The target is a carrier domain-containing protein from Kitasatospora phosalacinea, and the sequence used here may represent just one of its domains. Its binding site brings together the N-terminal segment, the adjoining helix, a helix near the C-terminus and the tail that follows, along with a short stretch from the middle of the chain.

The target sequence is: MPTTTPHEARTRLLAWVEANANAPADSTSPLVGTHAVLDSLALISLTLLIEELRGRAIDPEDYADLDRFSSVDNILRHYFTTDEQSDGAPGARA

The binder is an antibody Fv whose heavy chain (HC) and light chain (LC) start as: VH: QVQLQESGPGLVAPSQSLSITCTVSGFSLTSYGVNWVRQPPGKGLEWLGMIDYDGDTHYNSALKSRLSISKDNSKSQVFLKMNSLHTDDTARYYCARSNSTPLDYWGQGTTLTVSS VL: DIVLTQSPASLSASVGETVTITCRASGNLDGFVAWYQQKQGKSPQLLVYYANDLADGVPSRFSGSGSGTQYSLKINSLQPEDFGSYYCQHSYDYPYTFGGGTKLEIK

Numbering runs sequentially along each chain, and residues without an HC or LC label belong to the target. All structures, and the effect of every replacement, are computed rather than measured. Each round modifies the best design so far, called the reference, and is compared with it.

## Round 1: LC F32H

LC F32, in CDR-L1, rests against P6 and T81 and is replaced by histidine. The change is predicted to be deleterious, and the reference stands. The variant has no reliable pose, but a smaller, more polar ring probably suits these nonpolar contacts less well.

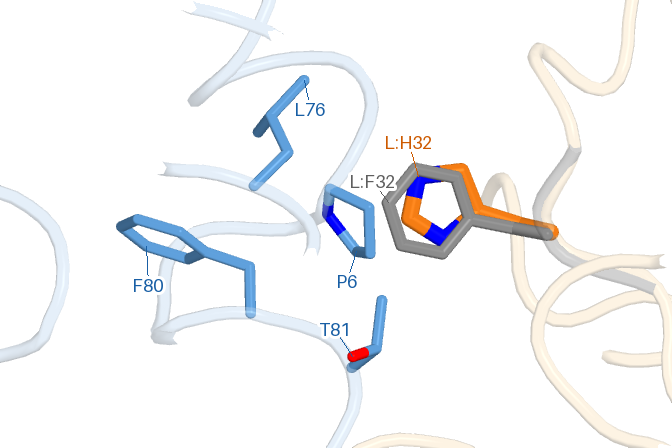
LC F32H is overlaid on the earlier pose near P6, L76, F80 and T81, with the old side chain gray, the new one orange and target residues blue. Only one of the repeated predictions is pictured each time, with dashes for its possible hydrogen bonds; the text goes by what most predictions agree on, which may be fewer bonds.

## Round 2: HC Y53F

HC Y53F removes the hydroxyl from a CDR-H2 tyrosine that hydrogen bonds to the backbone of R54. The variant ranks better and becomes the reference. The phenylalanine lies against T3, G55 and R56, suggesting that the ring gains more from packing here than it loses with the hydrogen bond.

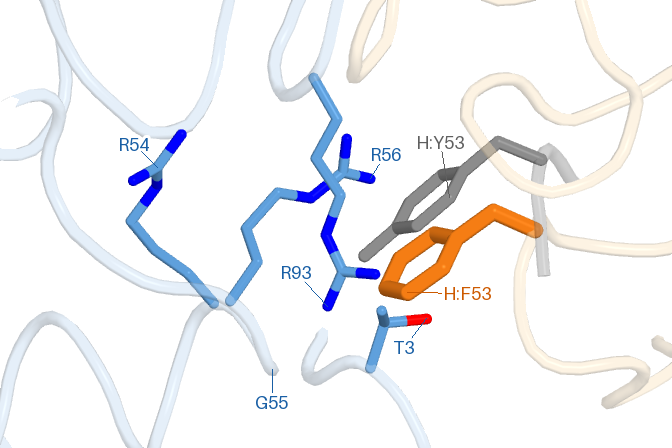
HC Y53F is shown with T3, R54, G55 and R56.

## Round 3: LC F32S, Y50D and D93W

These replacements span the LC loops. LC F32 now touches P6, L76, F80 and T81, LC Y50 lies against R77 and T81, and LC D93 hydrogen bonds to T5 and H7. The variant is predicted to bind far more weakly and is discarded. It cannot be placed with confidence. Both the loss of aromatic surface and the bulk introduced at a polar contact could contribute, but their effects cannot be separated.

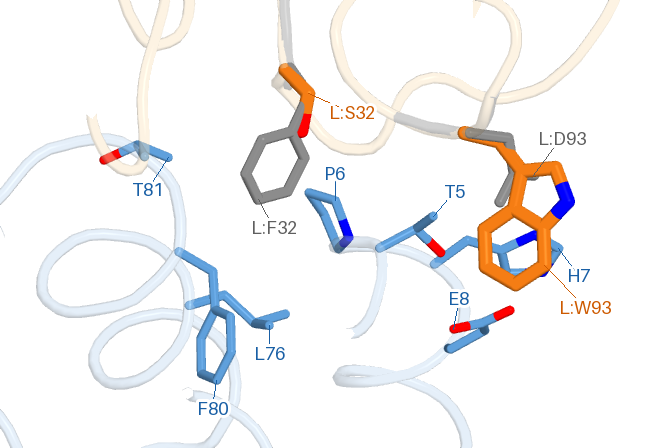
LC D93W and F32S are overlaid on the earlier pose near T5, P6, H7, L76, F80 and T81.

## Round 4: LC Y92L

LC Y92, in CDR-L3, packs against P6 and H7 and forms a main-chain hydrogen bond with H7. With leucine in its place the design ranks far worse, so tyrosine stays. No dependable pose emerges. Leucine has the same backbone groups, which points to the broad, flat ring as the missing feature.

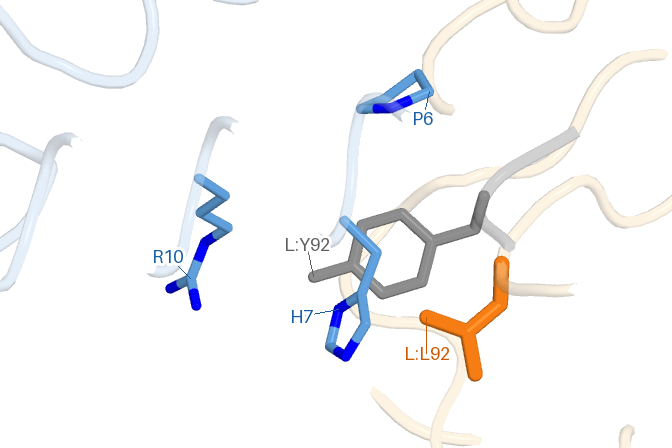
LC Y92L is shown beside P6, H7 and R10.

## Round 5: LC Y50K

Lysine replaces LC Y50, the CDR-L2 residue in contact with R77 and T81. Weaker binding is predicted, and the reference is unchanged. Although the pose is uncertain, the chemistry offers a reason: an aromatic ring can lie along an arginine side chain, whereas lysine brings a repelling positive charge.

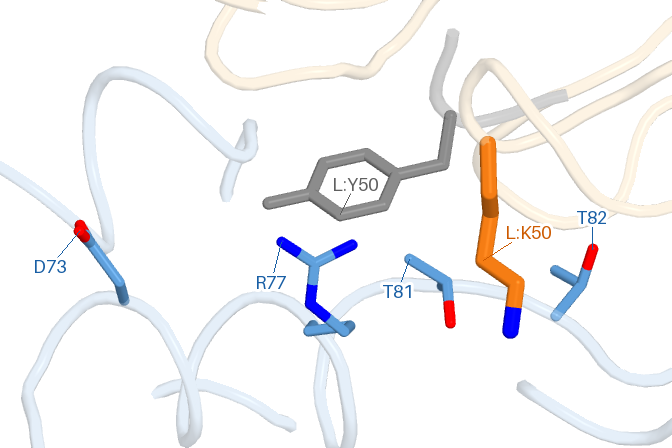
LC Y50K is shown with D73, R77, T81 and T82.

## Round 6: HC F53Y, D54N and S100D

HC F53, which contacts T3, G55 and R56, reverts to tyrosine. HC D54, hydrogen bonded to the T3 backbone, becomes asparagine, and HC S100, which touches T81 from CDR-H3, becomes aspartate. The combination ranks worse and is dropped. No trustworthy pose is available. Undoing round 2 probably accounts for some of the loss, leaving the other replacements unresolved.

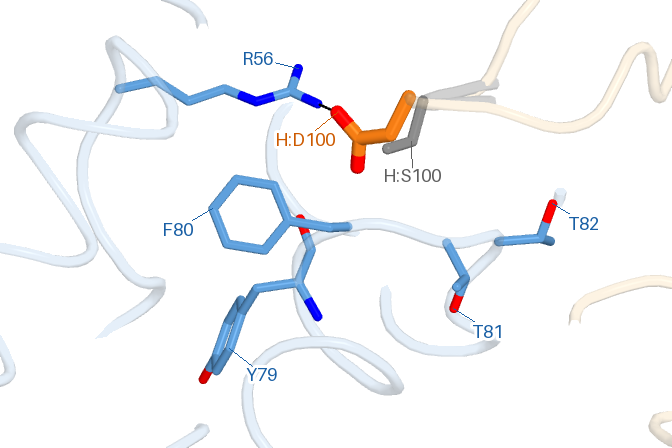
HC S100D is shown near R56, Y79, F80, T81 and T82.

## Round 7: LC Y92D

Aspartate takes the place of LC Y92, the ring against P6 and H7. This is predicted to be strongly deleterious and is not retained. The complex again has no clear arrangement. Since a hydrophobic and an acidic replacement both fare poorly, the shared loss of the ring is the simplest explanation.

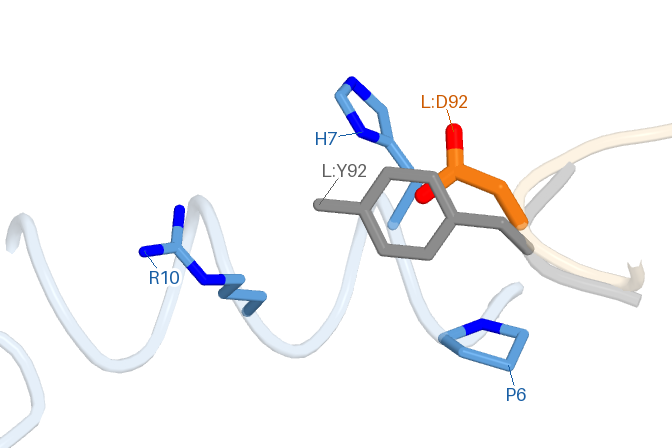
LC Y92D is shown beside P6, H7 and R10.

## Round 8: HC S100G

HC S100G removes the small side chain that touches T81. The replacement is predicted to be beneficial and enters the reference. The glycine backbone hydrogen bonds to D83, and the target's tail makes new contacts: P90 with HC P102 and LC L46, and A92 with HC Y105. Meanwhile, HC T101 loses P6 and LC F32 loses L76. Glycine's small size and flexibility may let CDR-H3 fit more closely along the target's main chain.

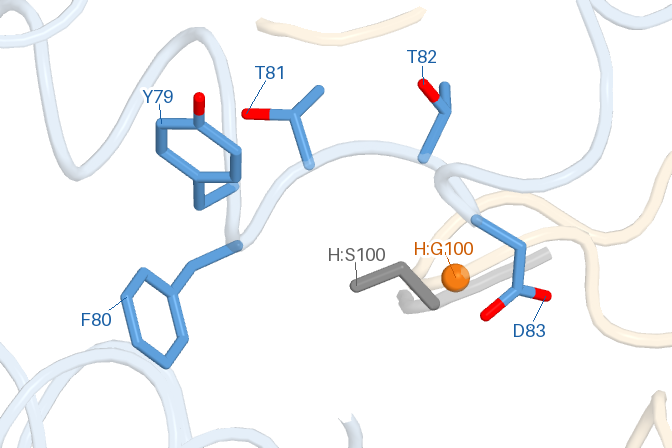
HC S100G is shown with the stretch from Y79 to D83.

## Round 9: HC G100H

Histidine is introduced at HC G100, whose backbone bonds to D83. The variant ranks worse, and glycine is kept. The histidine reaches F80, but the pose shifts, HC T101 loses its main-chain bond with T81, and HC N99 and P102 part from P90. As in round 8, the position appears to offer little room for a side chain.

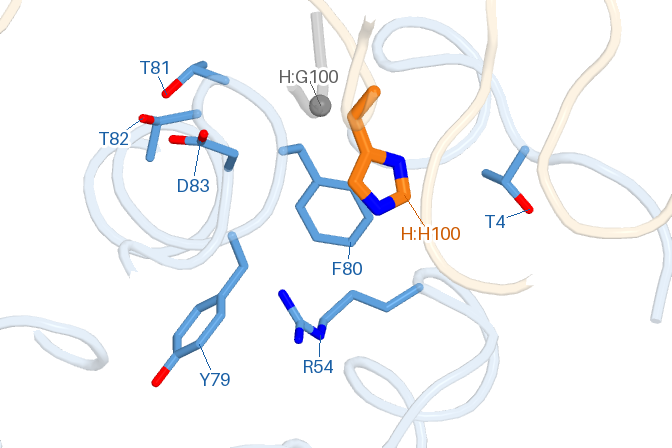
HC G100H is shown with T4, R54 and the stretch from Y79 to D83.

## Round 10: HC D56Y, LC D56I and LC Y92T

HC D56 touches P2, while LC D56 touches A89 and shares a backbone hydrogen bond with P90. They become tyrosine and isoleucine, respectively, and threonine replaces LC Y92 against P6 and H7. Much weaker binding is predicted, and none of these is adopted. The pose is unresolved. Given rounds 4 and 7, removing the LC Y92 ring could be enough, so little can be concluded about either aspartate.

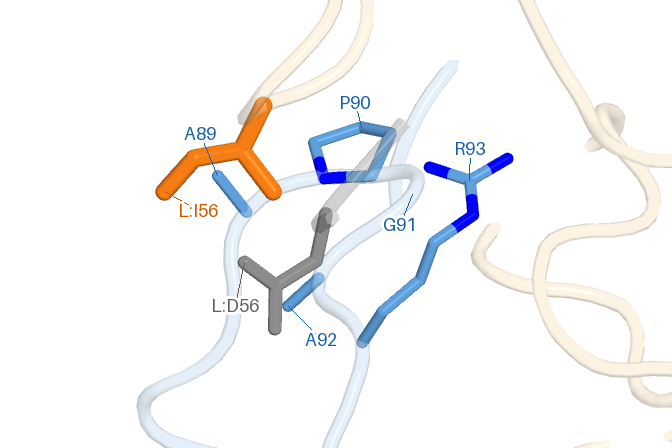
LC D56I is shown beside the tail from A89 to R93.

## Round 11: HC T101P

HC T101, which packs against T81 and hydrogen bonds to its backbone, is replaced by proline. The effect is predicted to be neutral, so the reference remains. Proline keeps the packing but, lacking both a hydroxyl and an amide hydrogen, gives up the bonds. HC P102 also loses P90, and LC Y49 loses T81. The contacts do not explain why these losses cost so little.

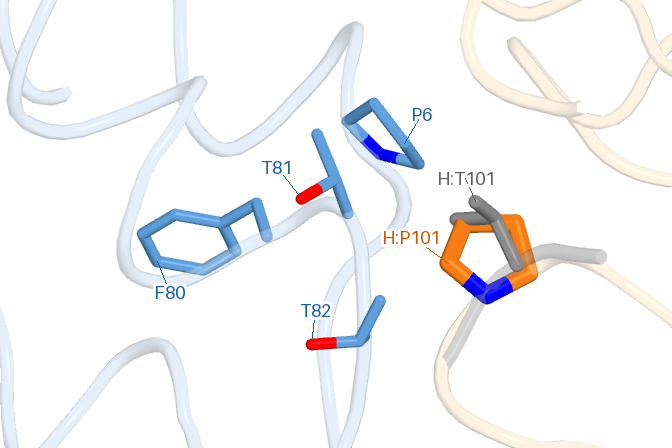
HC T101P is shown with P6, F80, T81 and T82.

## Round 12: HC D54N, HC L103I and LC Y92W

HC D54 by now only grazes M1 and T3, HC L103 has no consistent target contact, and LC Y92 still lies against P6 and H7. With asparagine, isoleucine and tryptophan in their respective places, the design is predicted to bind more tightly and becomes the reference.

LC W92 preserves the tyrosine's contacts and extends to R10. HC N54 hydrogen bonds to the M1 backbone, HC T101 regains P6, and HC I103 makes no lasting contact. A benefit from the larger ring would fit the earlier rounds, but no single replacement can be credited.

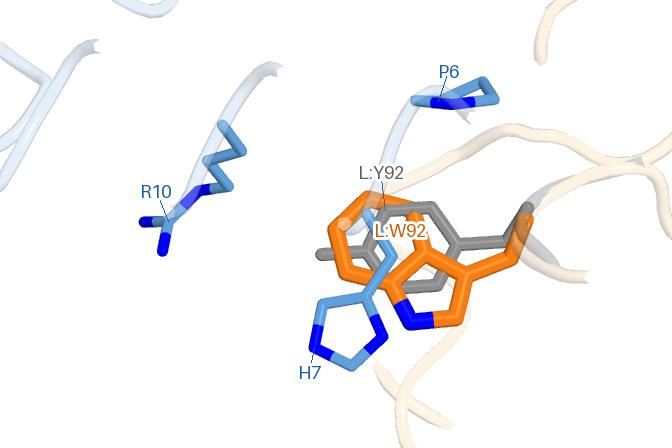
LC Y92W is shown beside P6, H7 and R10.

## Round 13: LC Y49L

Leucine replaces LC Y49, a framework residue that contacts T81, T82 and P90. The variant ranks far worse and is set aside. Leucine only brushes T81 and T82, and the pose moves, breaking the bond from HC G100 to D83 and separating HC P102 and D104 from P90. In this reference, the tyrosine seems to help hold the tail against CDR-H3.

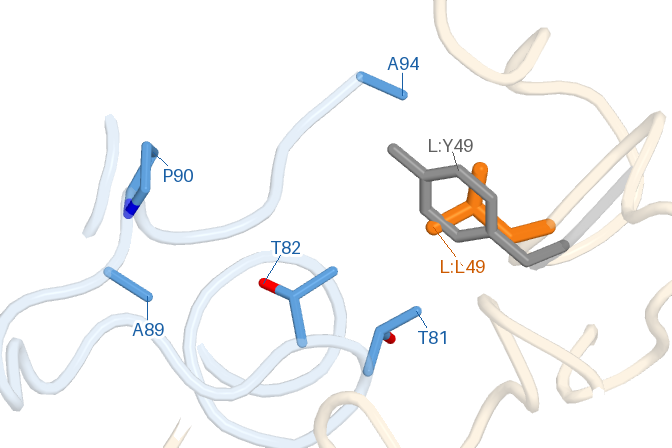
LC Y49L is shown with T81, T82, A89, P90 and A94.

## Round 14: HC S98L

HC S98L enlarges a CDR-H3 residue that has only marginal contact with D83. The ranking is essentially unchanged, and serine stays. Leucine is just as peripheral, which probably explains the tolerance. Elsewhere, HC F53 picks up G55, while HC T101 loses P6 and LC F32 loses T81.

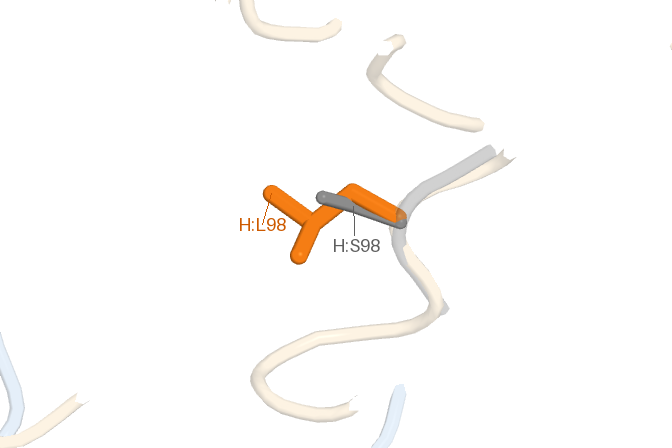
HC S98L is shown with no target residue close enough to be drawn.

## Round 15: HC P102T, LC G31S and LC Y49L

Threonine replaces HC P102, which rests against T82 and P90, and serine replaces LC G31, which has no consistent target contact. LC Y49, touching T81, T82 and P90, again becomes leucine. Together the replacements are predicted to be beneficial, and all pass into the reference.

The pose shifts, and HC T102 hydrogen bonds to the T81 backbone, helped by an amide hydrogen that proline lacks. HC S31 and Y32 now engage Q85, with HC Y32 bonding to its backbone. HC G100 loses its bond to D83, HC T101 loses a bond to T81, and HC D104 leaves P90. LC S31 stays clear of the target, and LC L49 remains marginal.

Because LC Y49L alone is strongly deleterious in the predictions, its effect evidently depends on the accompanying changes. The new arrangement may hold the tail without needing tyrosine. HC P102T is a plausible cause, although it is never tested alone.

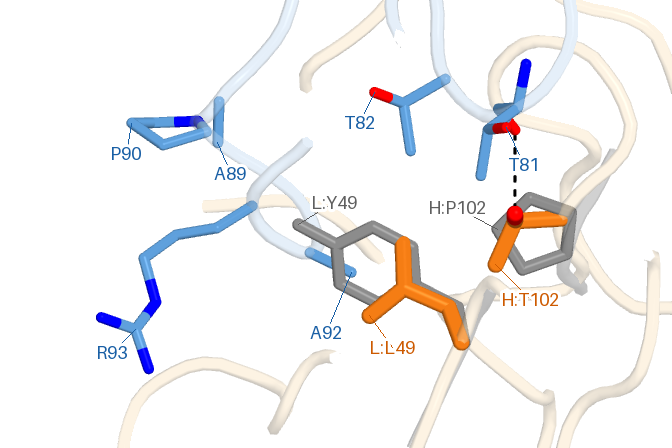
LC Y49L and HC P102T are shown with T81, T82, A89, P90, A92 and R93.

## Round 16: HC F27L, LC L49D and LC S91F

Each of the old residues makes only slight contact: HC F27 with D87, LC L49 with T81 and T82, and LC S91 with P6. The variant is predicted to bind far more weakly, and the reference holds. LC D49 gains hydrogen bonds to T82, but HC L27 has no stable contact, LC F91 still only skims P6, and HC S31 and Y32 lose Q85. The new bonds may not compensate for releasing Q85, although the responsible replacement cannot be identified.

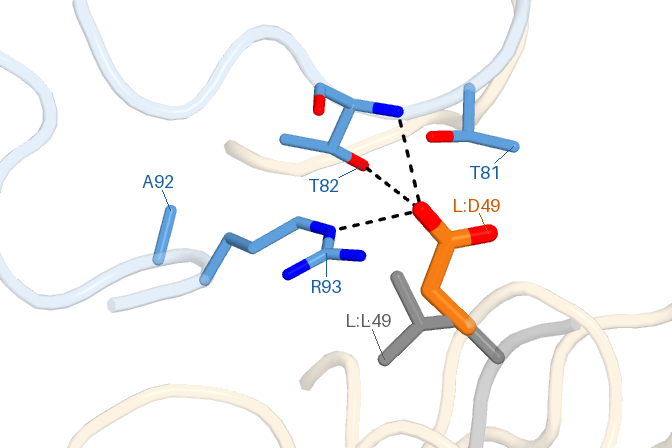
LC L49D is shown with T81, T82, A92 and R93.

## The resulting design

The best design is that of round 15, which ranks far better than the start and has a confidently predicted interface. It carries HC Y53F, D54N, S100G, P102T and L103I, together with LC G31S, Y49L and Y92W.

Its sequence is: VH: QVQLQESGPGLVAPSQSLSITCTVSGFSLTSYGVNWVRQPPGKGLEWLGMIDFNGDTHYNSALKSRLSISKDNSKSQVFLKMNSLHTDDTARYYCARSNGTTIDYWGQGTTLTVSS VL: DIVLTQSPASLSASVGETVTITCRASGNLDSFVAWYQQKQGKSPQLLVLYANDLADGVPSRFSGSGSGTQYSLKINSLQPEDFGSYYCQHSWDYPYTFGGGTKLEIK

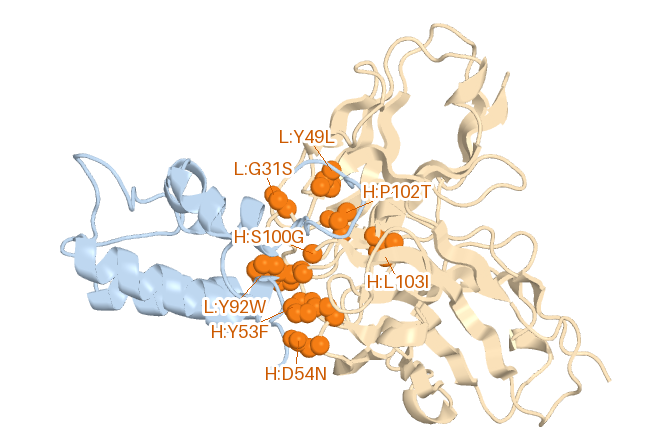
The final complex is shown with the target pale blue, the binder pale orange and the side chains that differ from the start as orange spheres.

## What the target asks of a binder

The predictions favor aromatic side chains against the target's helices: a large ring at LC 92 over P6, H7 and R10, phenylalanine at LC 32 against P6, L76, F80 and T81, and tyrosine at LC 50 along R77. Phenylalanine is also preferred to tyrosine at HC 53, beside T3 and R56. Around these rings, LC D30 and D53 form salt bridges with R10 and R77, and LC D93 hydrogen bonds to T5 and H7, although none of these aspartates is tested alone.

The stretch from F80 to Q85 appears to call for a close fit and hydrogen bonds to its backbone. The best design meets this with glycine at HC 100 and bonds from HC N99, T101, T102 and Y32, though proline at HC 101 is tolerated in an earlier reference.

The predictions argue against non-aromatic residues at LC 92, histidine at LC 32, a positive charge at LC 50 and bulk at HC 100. They also disfavor replacing LC Y49 with leucine on its own, since that change is tolerated only alongside others that come with a different hold on the tail.